Designing an antibody against a Nocardia DUF3806 protein

The surface this antibody covers is mostly helical, with aromatic and other hydrophobic side chains set among acidic ones. It belongs to a DUF3806 domain-containing protein from Nocardia, of which this sequence may be a single domain.

Target: MAQSEELLSRWEEERVPFLFDVLDSLGLPLSDLESGPLVYVAAVEEFLAAQDYAQMDDDDWVWLHTFLAAFIAQVFMVEHSARWVSVQTGGRTAFHLTLIDREGAERSFDPHELVYNDFQKRLPPEVVRMLAAAEAATGVVPVPEP

Starting antibody Fv: VH: QVQLQESGPGLVKPSETLSLTCTVSGGSISSSKYAWGWIRQPPGKGLEWIGSIGYRGRTLYNPSLKSRVTISVDTSKNQFSLKMNSMTAADTAVYYCARNNSNSIFSAFGGLGGYFAYWGQGTLVTVSS VL: QSALTQPPSVSGAPGQRVAISCTGSSANEHFPIIIHWYQQLPRTAPKLLIYGNKPPNSGVPDRFSGSQSGTSASLVITGLQPEDEADYFCQSYDPNLFARVFGTGTKVTVL

Folding the sequences together gives this model.
Amino acid sequence: MAQSEELLSRWEEERVPFLFDVLDSLGLPLSDLESGPLVYVAAVEEFLAAQDYAQMDDDDWVWLHTFLAAFIAQVFMVEHSARWVSVQTGGRTAFHLTLIDREGAERSFDPHELVYNDFQKRLPPEVVRMLAAAEAATGVVPVPEP
Amino acid sequence: QVQLQESGPGLVKPSETLSLTCTVSGGSISSSKYAWGWIRQPPGKGLEWIGSIGYRGRTLYNPSLKSRVTISVDTSKNQFSLKMNSMTAADTAVYYCARNNSNSIFSAFGGLGGYFAYWGQGTLVTVSS
Amino acid sequence: QSALTQPPSVSGAPGQRVAISCTGSSANEHFPIIIHWYQQLPRTAPKLLIYGNKPPNSGVPDRFSGSQSGTSASLVITGLQPEDEADYFCQSYDPNLFARVFGTGTKVTVL
């Protein structure tokens, strides 16, 4: 029985409505999230540049991390046909993205790690920098900039 | 001072639907600062978050329960509700409603790292044939 | 399903210091951890003691404090009192489950 496959399906169902809710709250059109999320990159970058990071509390950082991880994942799912897979780590179920690189090898990465690493660089966080890091690490053709 | 009170049946038959209501007094359920959650605790065991609903009606559910849970708000009665389908003996628990607080500037999106500052007294729901 | 891990019990004499650990595995490697602490007296609802790295909540004695380091957190009770005998739960957010999770719970016994 593939209990982890059932849980993965339900987890995927939560991520997309969360992204819709965030984009709606930013006043952005929702029609392109599933077909062309790159159109949102400029607006997300502008949002990130506008934040007062010195005033953010821990819950603000949790929210921002979760949003950016979900958004980067959405871009990779649409642009690189990445898909979620479940992995078992220490008896817990976790979800990574997997894709096939240009050499035909299967590659996986954790979008949460990717966002975390960018937070360690310089503020503000940058979606373009995150995408470039993921593309370099997975060996895929870089996505077009909007 | 905000107070929360659960109401609903104490006994549910297997396979039936549980329906609980939380009445909020001393504050507005429509406040943009808060979300409203359901948590349960089987007798002698730990706490399990079921789901939460924000002021815009957006919901977030525990993925392991999502297929059979619905949380809704009735702003005219200052209440929010839990429906849980297909009840089994494993669902026997004390059910709490609670206000989910967050200091996040993003709280209008349904704060993720928030905490439960105010709880109802809890209601025991037993699933028995 | 997945929970934050706490010791099942800790004990101490009145006036002693006790600490309760809270450890998560999946959310903490690459995700900021925010831990909240609750006290649950017998047959009552949980009561918030501490949220995040803040001082104890209003109406909570100063002998309660929280600390975090990397992948774990601790609730510390100094000057243990008989009324502190209760169950204690931590709570956080798990980004892999997109869910709020509670710790397994710790019973504090005052000797």

All structures and binding effects here come from computation, not experiment. Antibody residues are marked HC (heavy chain) or LC (light chain) and numbered sequentially along each chain; unmarked residues are the target's. Each round is compared with the running best, initially the starting antibody.

1. What comes of changing LC glutamate 29 to proline? This CDR-L1 residue has no steady target contact. Prediction: computed binding holds about level. The proline rests against Arg92, apparently to little benefit, and is not kept.

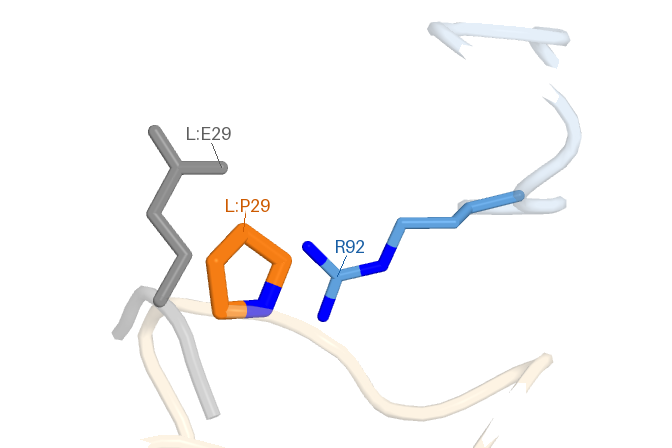
LC glutamate 29 to proline near Arg92, with the old side chain gray, the new one orange and the target blue. Throughout, dashed lines are the polar contacts of just the one model drawn; a bond that most other predictions lack is treated as absent in the text.

2. What about HC arginine 58 to leucine, HC tyrosine 61 to isoleucine, HC phenylalanine 106 to leucine and LC tyrosine 93 to isoleucine together? In that order, the originals form a salt bridge with Asp21, graze Glu14, lie against Phe47, Gln51, Asp60 and Trp63, and touch Val62. Prediction: computed binding goes down sharply. No reliable pose emerges. Losing a charge and three rings may be too much, but no single substitution can be blamed.

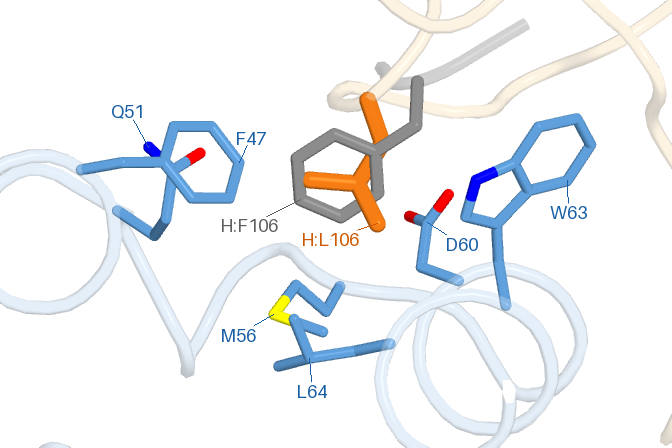
HC phenylalanine 106 to leucine, with Phe47, Asp60 and Trp63.

3. How does HC phenylalanine 109 to tryptophan fare? This CDR-H3 ring meets Ser25, Leu26 and Trp63. Prediction: computed binding is essentially unchanged. The larger ring trades Leu26 for Val22, seemingly an even exchange, and the starting antibody stays.

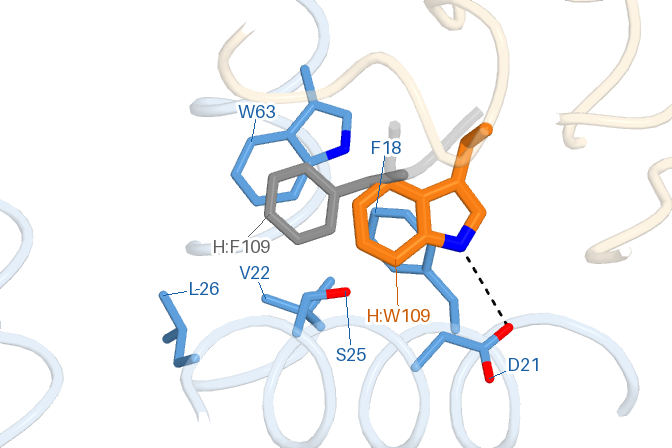
HC phenylalanine 109 to tryptophan, with Val22, Ser25, Leu26 and Trp63.

4. What happens with HC phenylalanine 109 to leucine, HC glycine 110 to alanine, LC histidine 30 to tyrosine and LC asparagine 96 to leucine? HC Phe109 sits as above, and HC Gly110 brushes Trp63. LC His30 touches Glu113 and Tyr116, with a backbone hydrogen bond to His65; LC Asn96 touches Ala94, with one to Trp11. Prediction: computed binding goes up sharply, and all four are carried forward. LC Tyr30 adds His112, and LC Leu96 nestles against Trp11, Phe95 and His112, though both backbone bonds go. HC Leu109 keeps only Ser25, and HC Ala110 still brushes Trp63. Fuller burial around His112 may help, but this round cannot divide the credit.

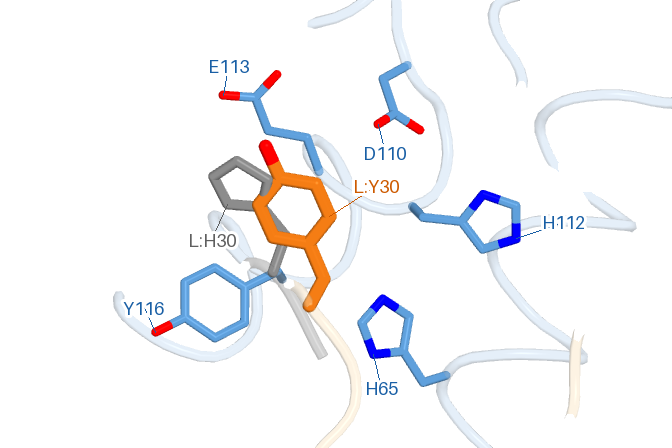
LC histidine 30 to tyrosine, with His112, Glu113 and Tyr116.

5. What does LC phenylalanine 31 to leucine do? The ring contacts Val62, His65 and His112. Prediction: computed binding goes up, giving a new running best. Leucine keeps both histidines and releases Val62. LC Asn28 gains a hydrogen bond to Asp110, and HC Leu112 a backbone one to Trp63, so the smaller side chain may let the loops settle better.

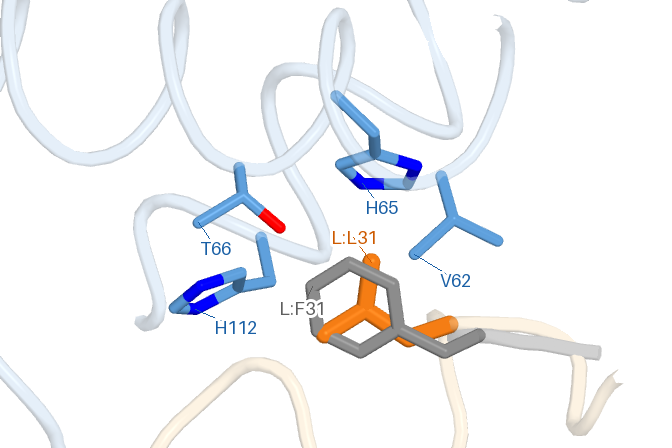
LC phenylalanine 31 to leucine, with Val62, His65 and His112.

6. And LC proline 95 to alanine? This CDR-L3 proline sits against Val62 and Trp63. Prediction: computed binding goes down. Alanine reaches only Trp63, and HC Leu112 loses Phe18 and its backbone bond. The proline probably supplies both packing and loop shape, and it stays.

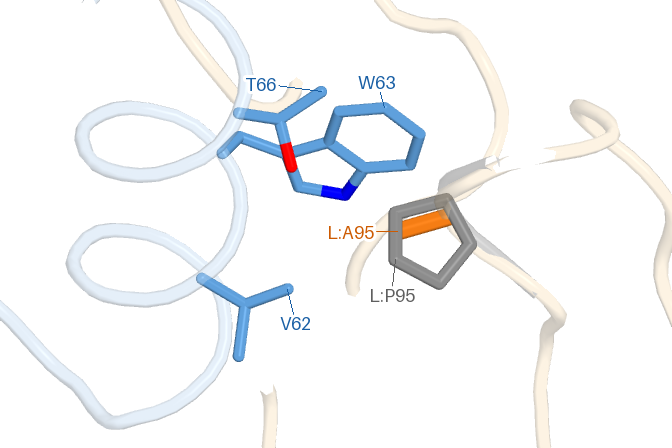
LC proline 95 to alanine, with Val62 and Trp63.

7. What follows from HC arginine 58 to tryptophan, HC leucine 109 to methionine, HC tyrosine 115 to threonine and LC serine 26 to phenylalanine? HC Arg58 now pairs with Glu14 and Asp21, HC Leu109 touches Asp21 and Val22, HC Tyr115 skims Asp59, and LC Ser26 has no lasting contact. Prediction: down goes computed binding, by a wide margin. HC Trp58 lies on Pro17 and Asp21 but cannot form salt bridges. HC Met109 meets Val22 and Trp63, HC Thr115 loses contact, and LC Phe26 makes a backbone bond to Arg92. The missing charge is one plausible cause, and the set is dropped.

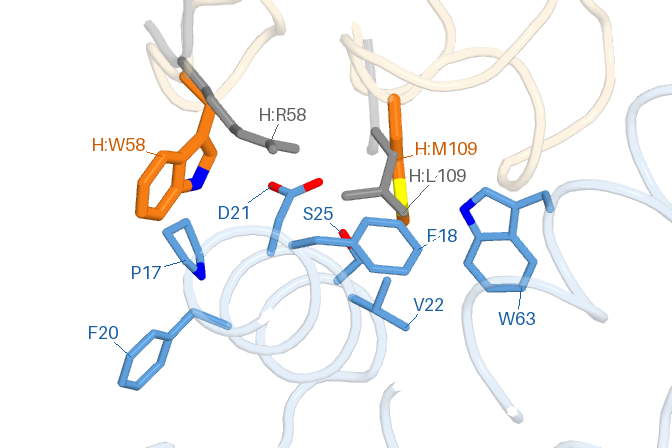
HC arginine 58 to tryptophan and HC leucine 109 to methionine, with Pro17, Asp21, Val22 and Trp63.

8. How about HC arginine 56 to phenylalanine, HC phenylalanine 106 to tyrosine, LC tyrosine 30 to phenylalanine and LC isoleucine 34 to asparagine? HC Arg56 pairs with Asp24, and HC Phe106 sits among Val22, Phe47, Trp63, Leu64 and Phe67. LC Tyr30 hydrogen-bonds to Glu113, while LC Ile34 touches Asp58 and Val62. Prediction: computed binding goes down steeply. The pose shifts, and the Asp24 and Glu113 bonds vanish. HC Tyr106 loses Val22, Leu64 and Phe67, perhaps because its hydroxyl suits this greasy pocket poorly. LC Asn34 trades Val62 for a hydrogen bond to Asp59. Any of these could contribute; none is kept.

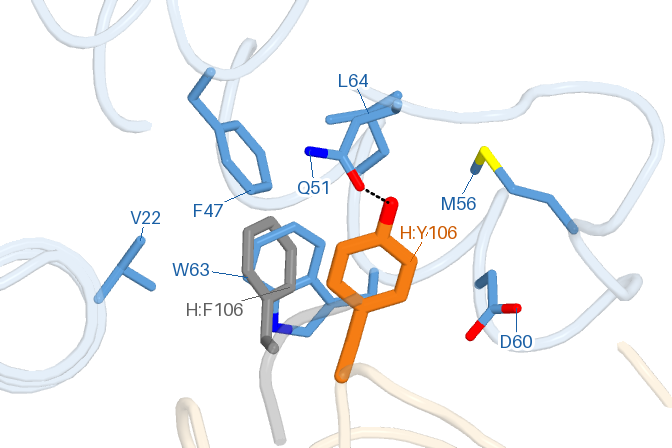
HC phenylalanine 106 to tyrosine, with Val22, Phe47, Trp63 and Leu64.

9. What does HC arginine 58 to alanine do alone? Besides its salt bridges, this CDR-H2 arginine lies along Pro17 and Phe18. Prediction: computed binding goes down, so the arginine stays. Alanine merely grazes Ser25, and the salt bridges from HC Arg56 to Asp24 and HC Lys66 to Glu13 also disappear. The arginine likely anchors the heavy chain on this acidic helix.

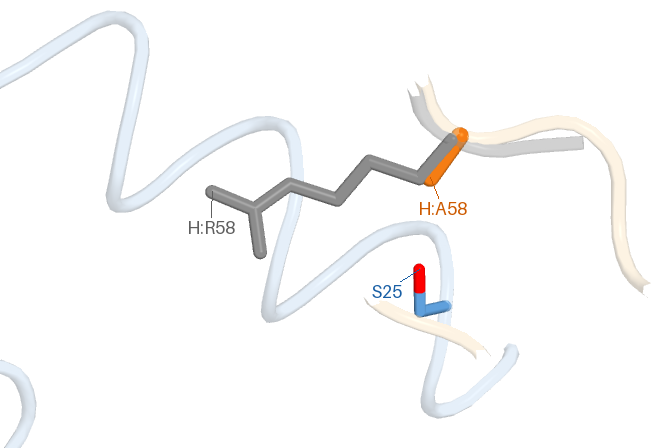
HC arginine 58 to alanine near Ser25, with the old binder overlaid on the new pose.

10. What is the effect of HC asparagine 103 to leucine? The asparagine leans on Trp63. Prediction: the substitution sends computed binding down and is discarded. Leucine finds no steady contact, and the pose moves. Asparagine's particular shape and polarity may help position CDR-H3.

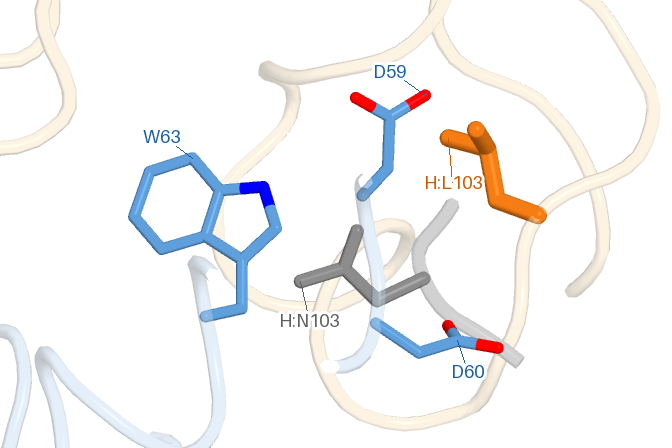
HC asparagine 103 to leucine, with Asp59, Asp60 and Trp63.

11. What if we revert LC tyrosine 30 to histidine? The tyrosine touches His112, Glu113 and Tyr116 and hydrogen-bonds to Glu113. Prediction: computed binding goes down. Histidine loses the bond and the His112 contact, suggesting that tyrosine's reach and hydroxyl contributed in round 4. Tyrosine stays.

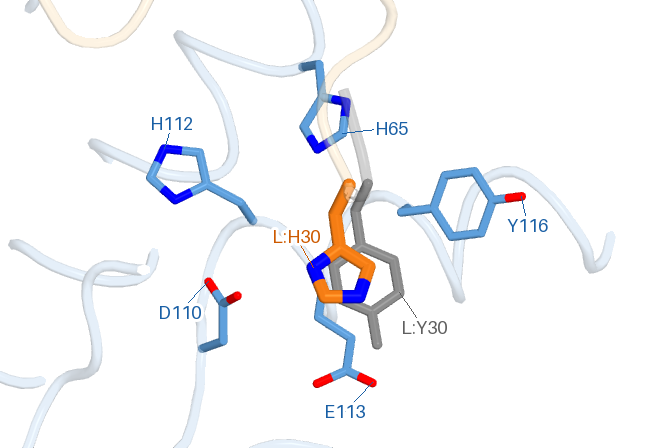
LC tyrosine 30 to histidine, with His112, Glu113 and Tyr116.

12. Where does LC proline 56 to alanine lead? This CDR-L2 residue makes no steady target contact. Prediction: computed binding goes down, and the proline remains. Alanine makes none either, so contacts do not explain the result.

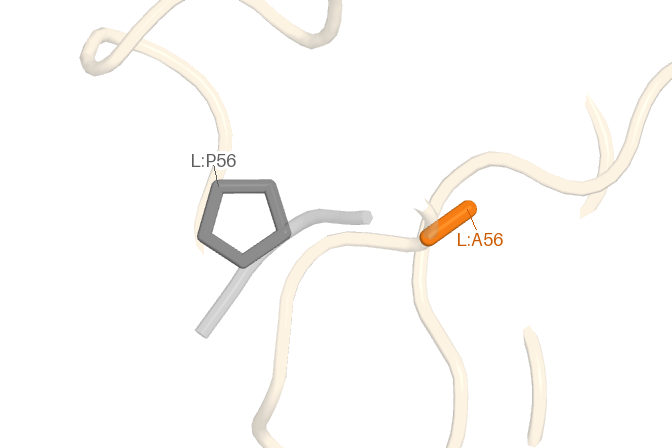
LC proline 56 to alanine, with the old binder overlaid on the new pose and no target residue near enough to draw.

13. How does LC proline 95 to methionine compare? Again, the proline touches Val62 and Trp63. Prediction: with methionine, computed binding goes down. It keeps Trp63 and reaches Thr66 but, like alanine, loses Val62. Proline's ring seems to matter more than size, and it is retained.

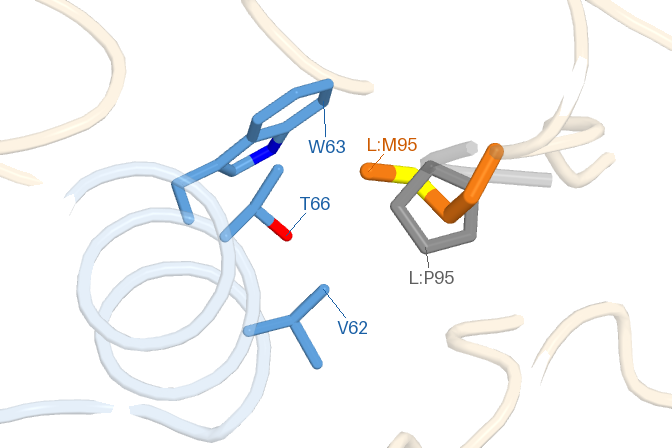
LC proline 95 to methionine, with Val62, Trp63 and Thr66.

14. What about HC asparagine 103 to serine, HC serine 107 to alanine, LC glutamate 29 to proline and LC asparagine 53 to aspartate? HC Asn103 meets Trp63, HC Ser107 has no steady partner, LC Glu29 skims Thr89 and Arg92, and LC Asn53 grazes Asp58. Prediction: computed binding goes down, and the set is left behind. HC Ser103 trades Trp63 for a hydrogen bond to Asp57, HC Ala107 stays clear, and LC Pro29 meets Arg92. LC Asp53 brings negative charge near Asp58. That repulsion or the lost Trp63 contact could be responsible.

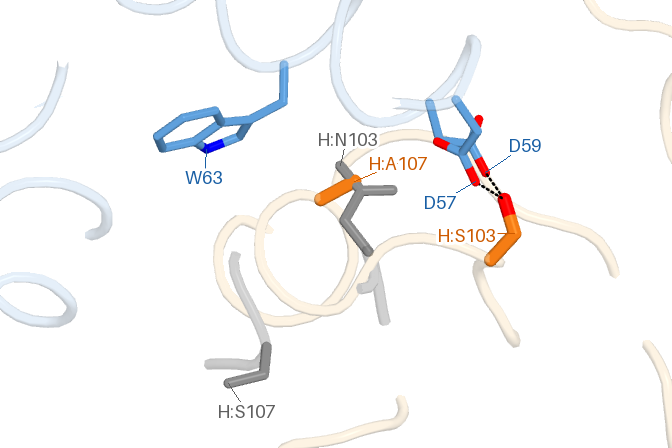
HC asparagine 103 to serine and HC serine 107 to alanine, with Asp57, Asp59 and Trp63 and the old binder overlaid on the new pose.

The best design overall comes from round 5, with computed binding far above the start and a confidently modelled interface. It carries HC Leu109, HC Ala110, LC Tyr30, LC Leu31 and LC Leu96.

Final antibody: VH: QVQLQESGPGLVKPSETLSLTCTVSGGSISSSKYAWGWIRQPPGKGLEWIGSIGYRGRTLYNPSLKSRVTISVDTSKNQFSLKMNSMTAADTAVYYCARNNSNSIFSALAGLGGYFAYWGQGTLVTVSS VL: QSALTQPPSVSGAPGQRVAISCTGSSANEYLPIIIHWYQQLPRTAPKLLIYGNKPPNSGVPDRFSGSQSGTSASLVITGLQPEDEADYFCQSYDPLLFARVFGTGTKVTVL

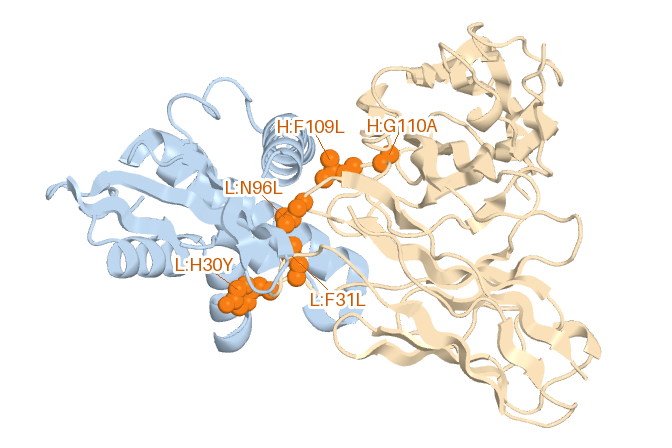
The final complex, with the target pale blue, the binder pale orange and side chains that differ from the start as orange spheres.

What does this target want? The predictions favor positive charge along its acidic helix, especially HC Arg58 facing Glu14 and Asp21, with HC Arg56 and HC Lys66 alongside. Around Trp63, they favor LC Pro95 and HC Asn103, while HC Phe106 fills the hydrophobic pocket, though it is never tested alone. Near His112, they favor a hydrogen-bonding tyrosine at LC 30 and leucine over phenylalanine at LC 31; LC Leu96 fits there too, with its own contribution unresolved.

The predictions argue against removing the charge at HC 58, replacing the prolines at LC 56 or LC 95 and, more tentatively, placing an acid near Asp58. Extra bulk at HC 109 brings no computed gain.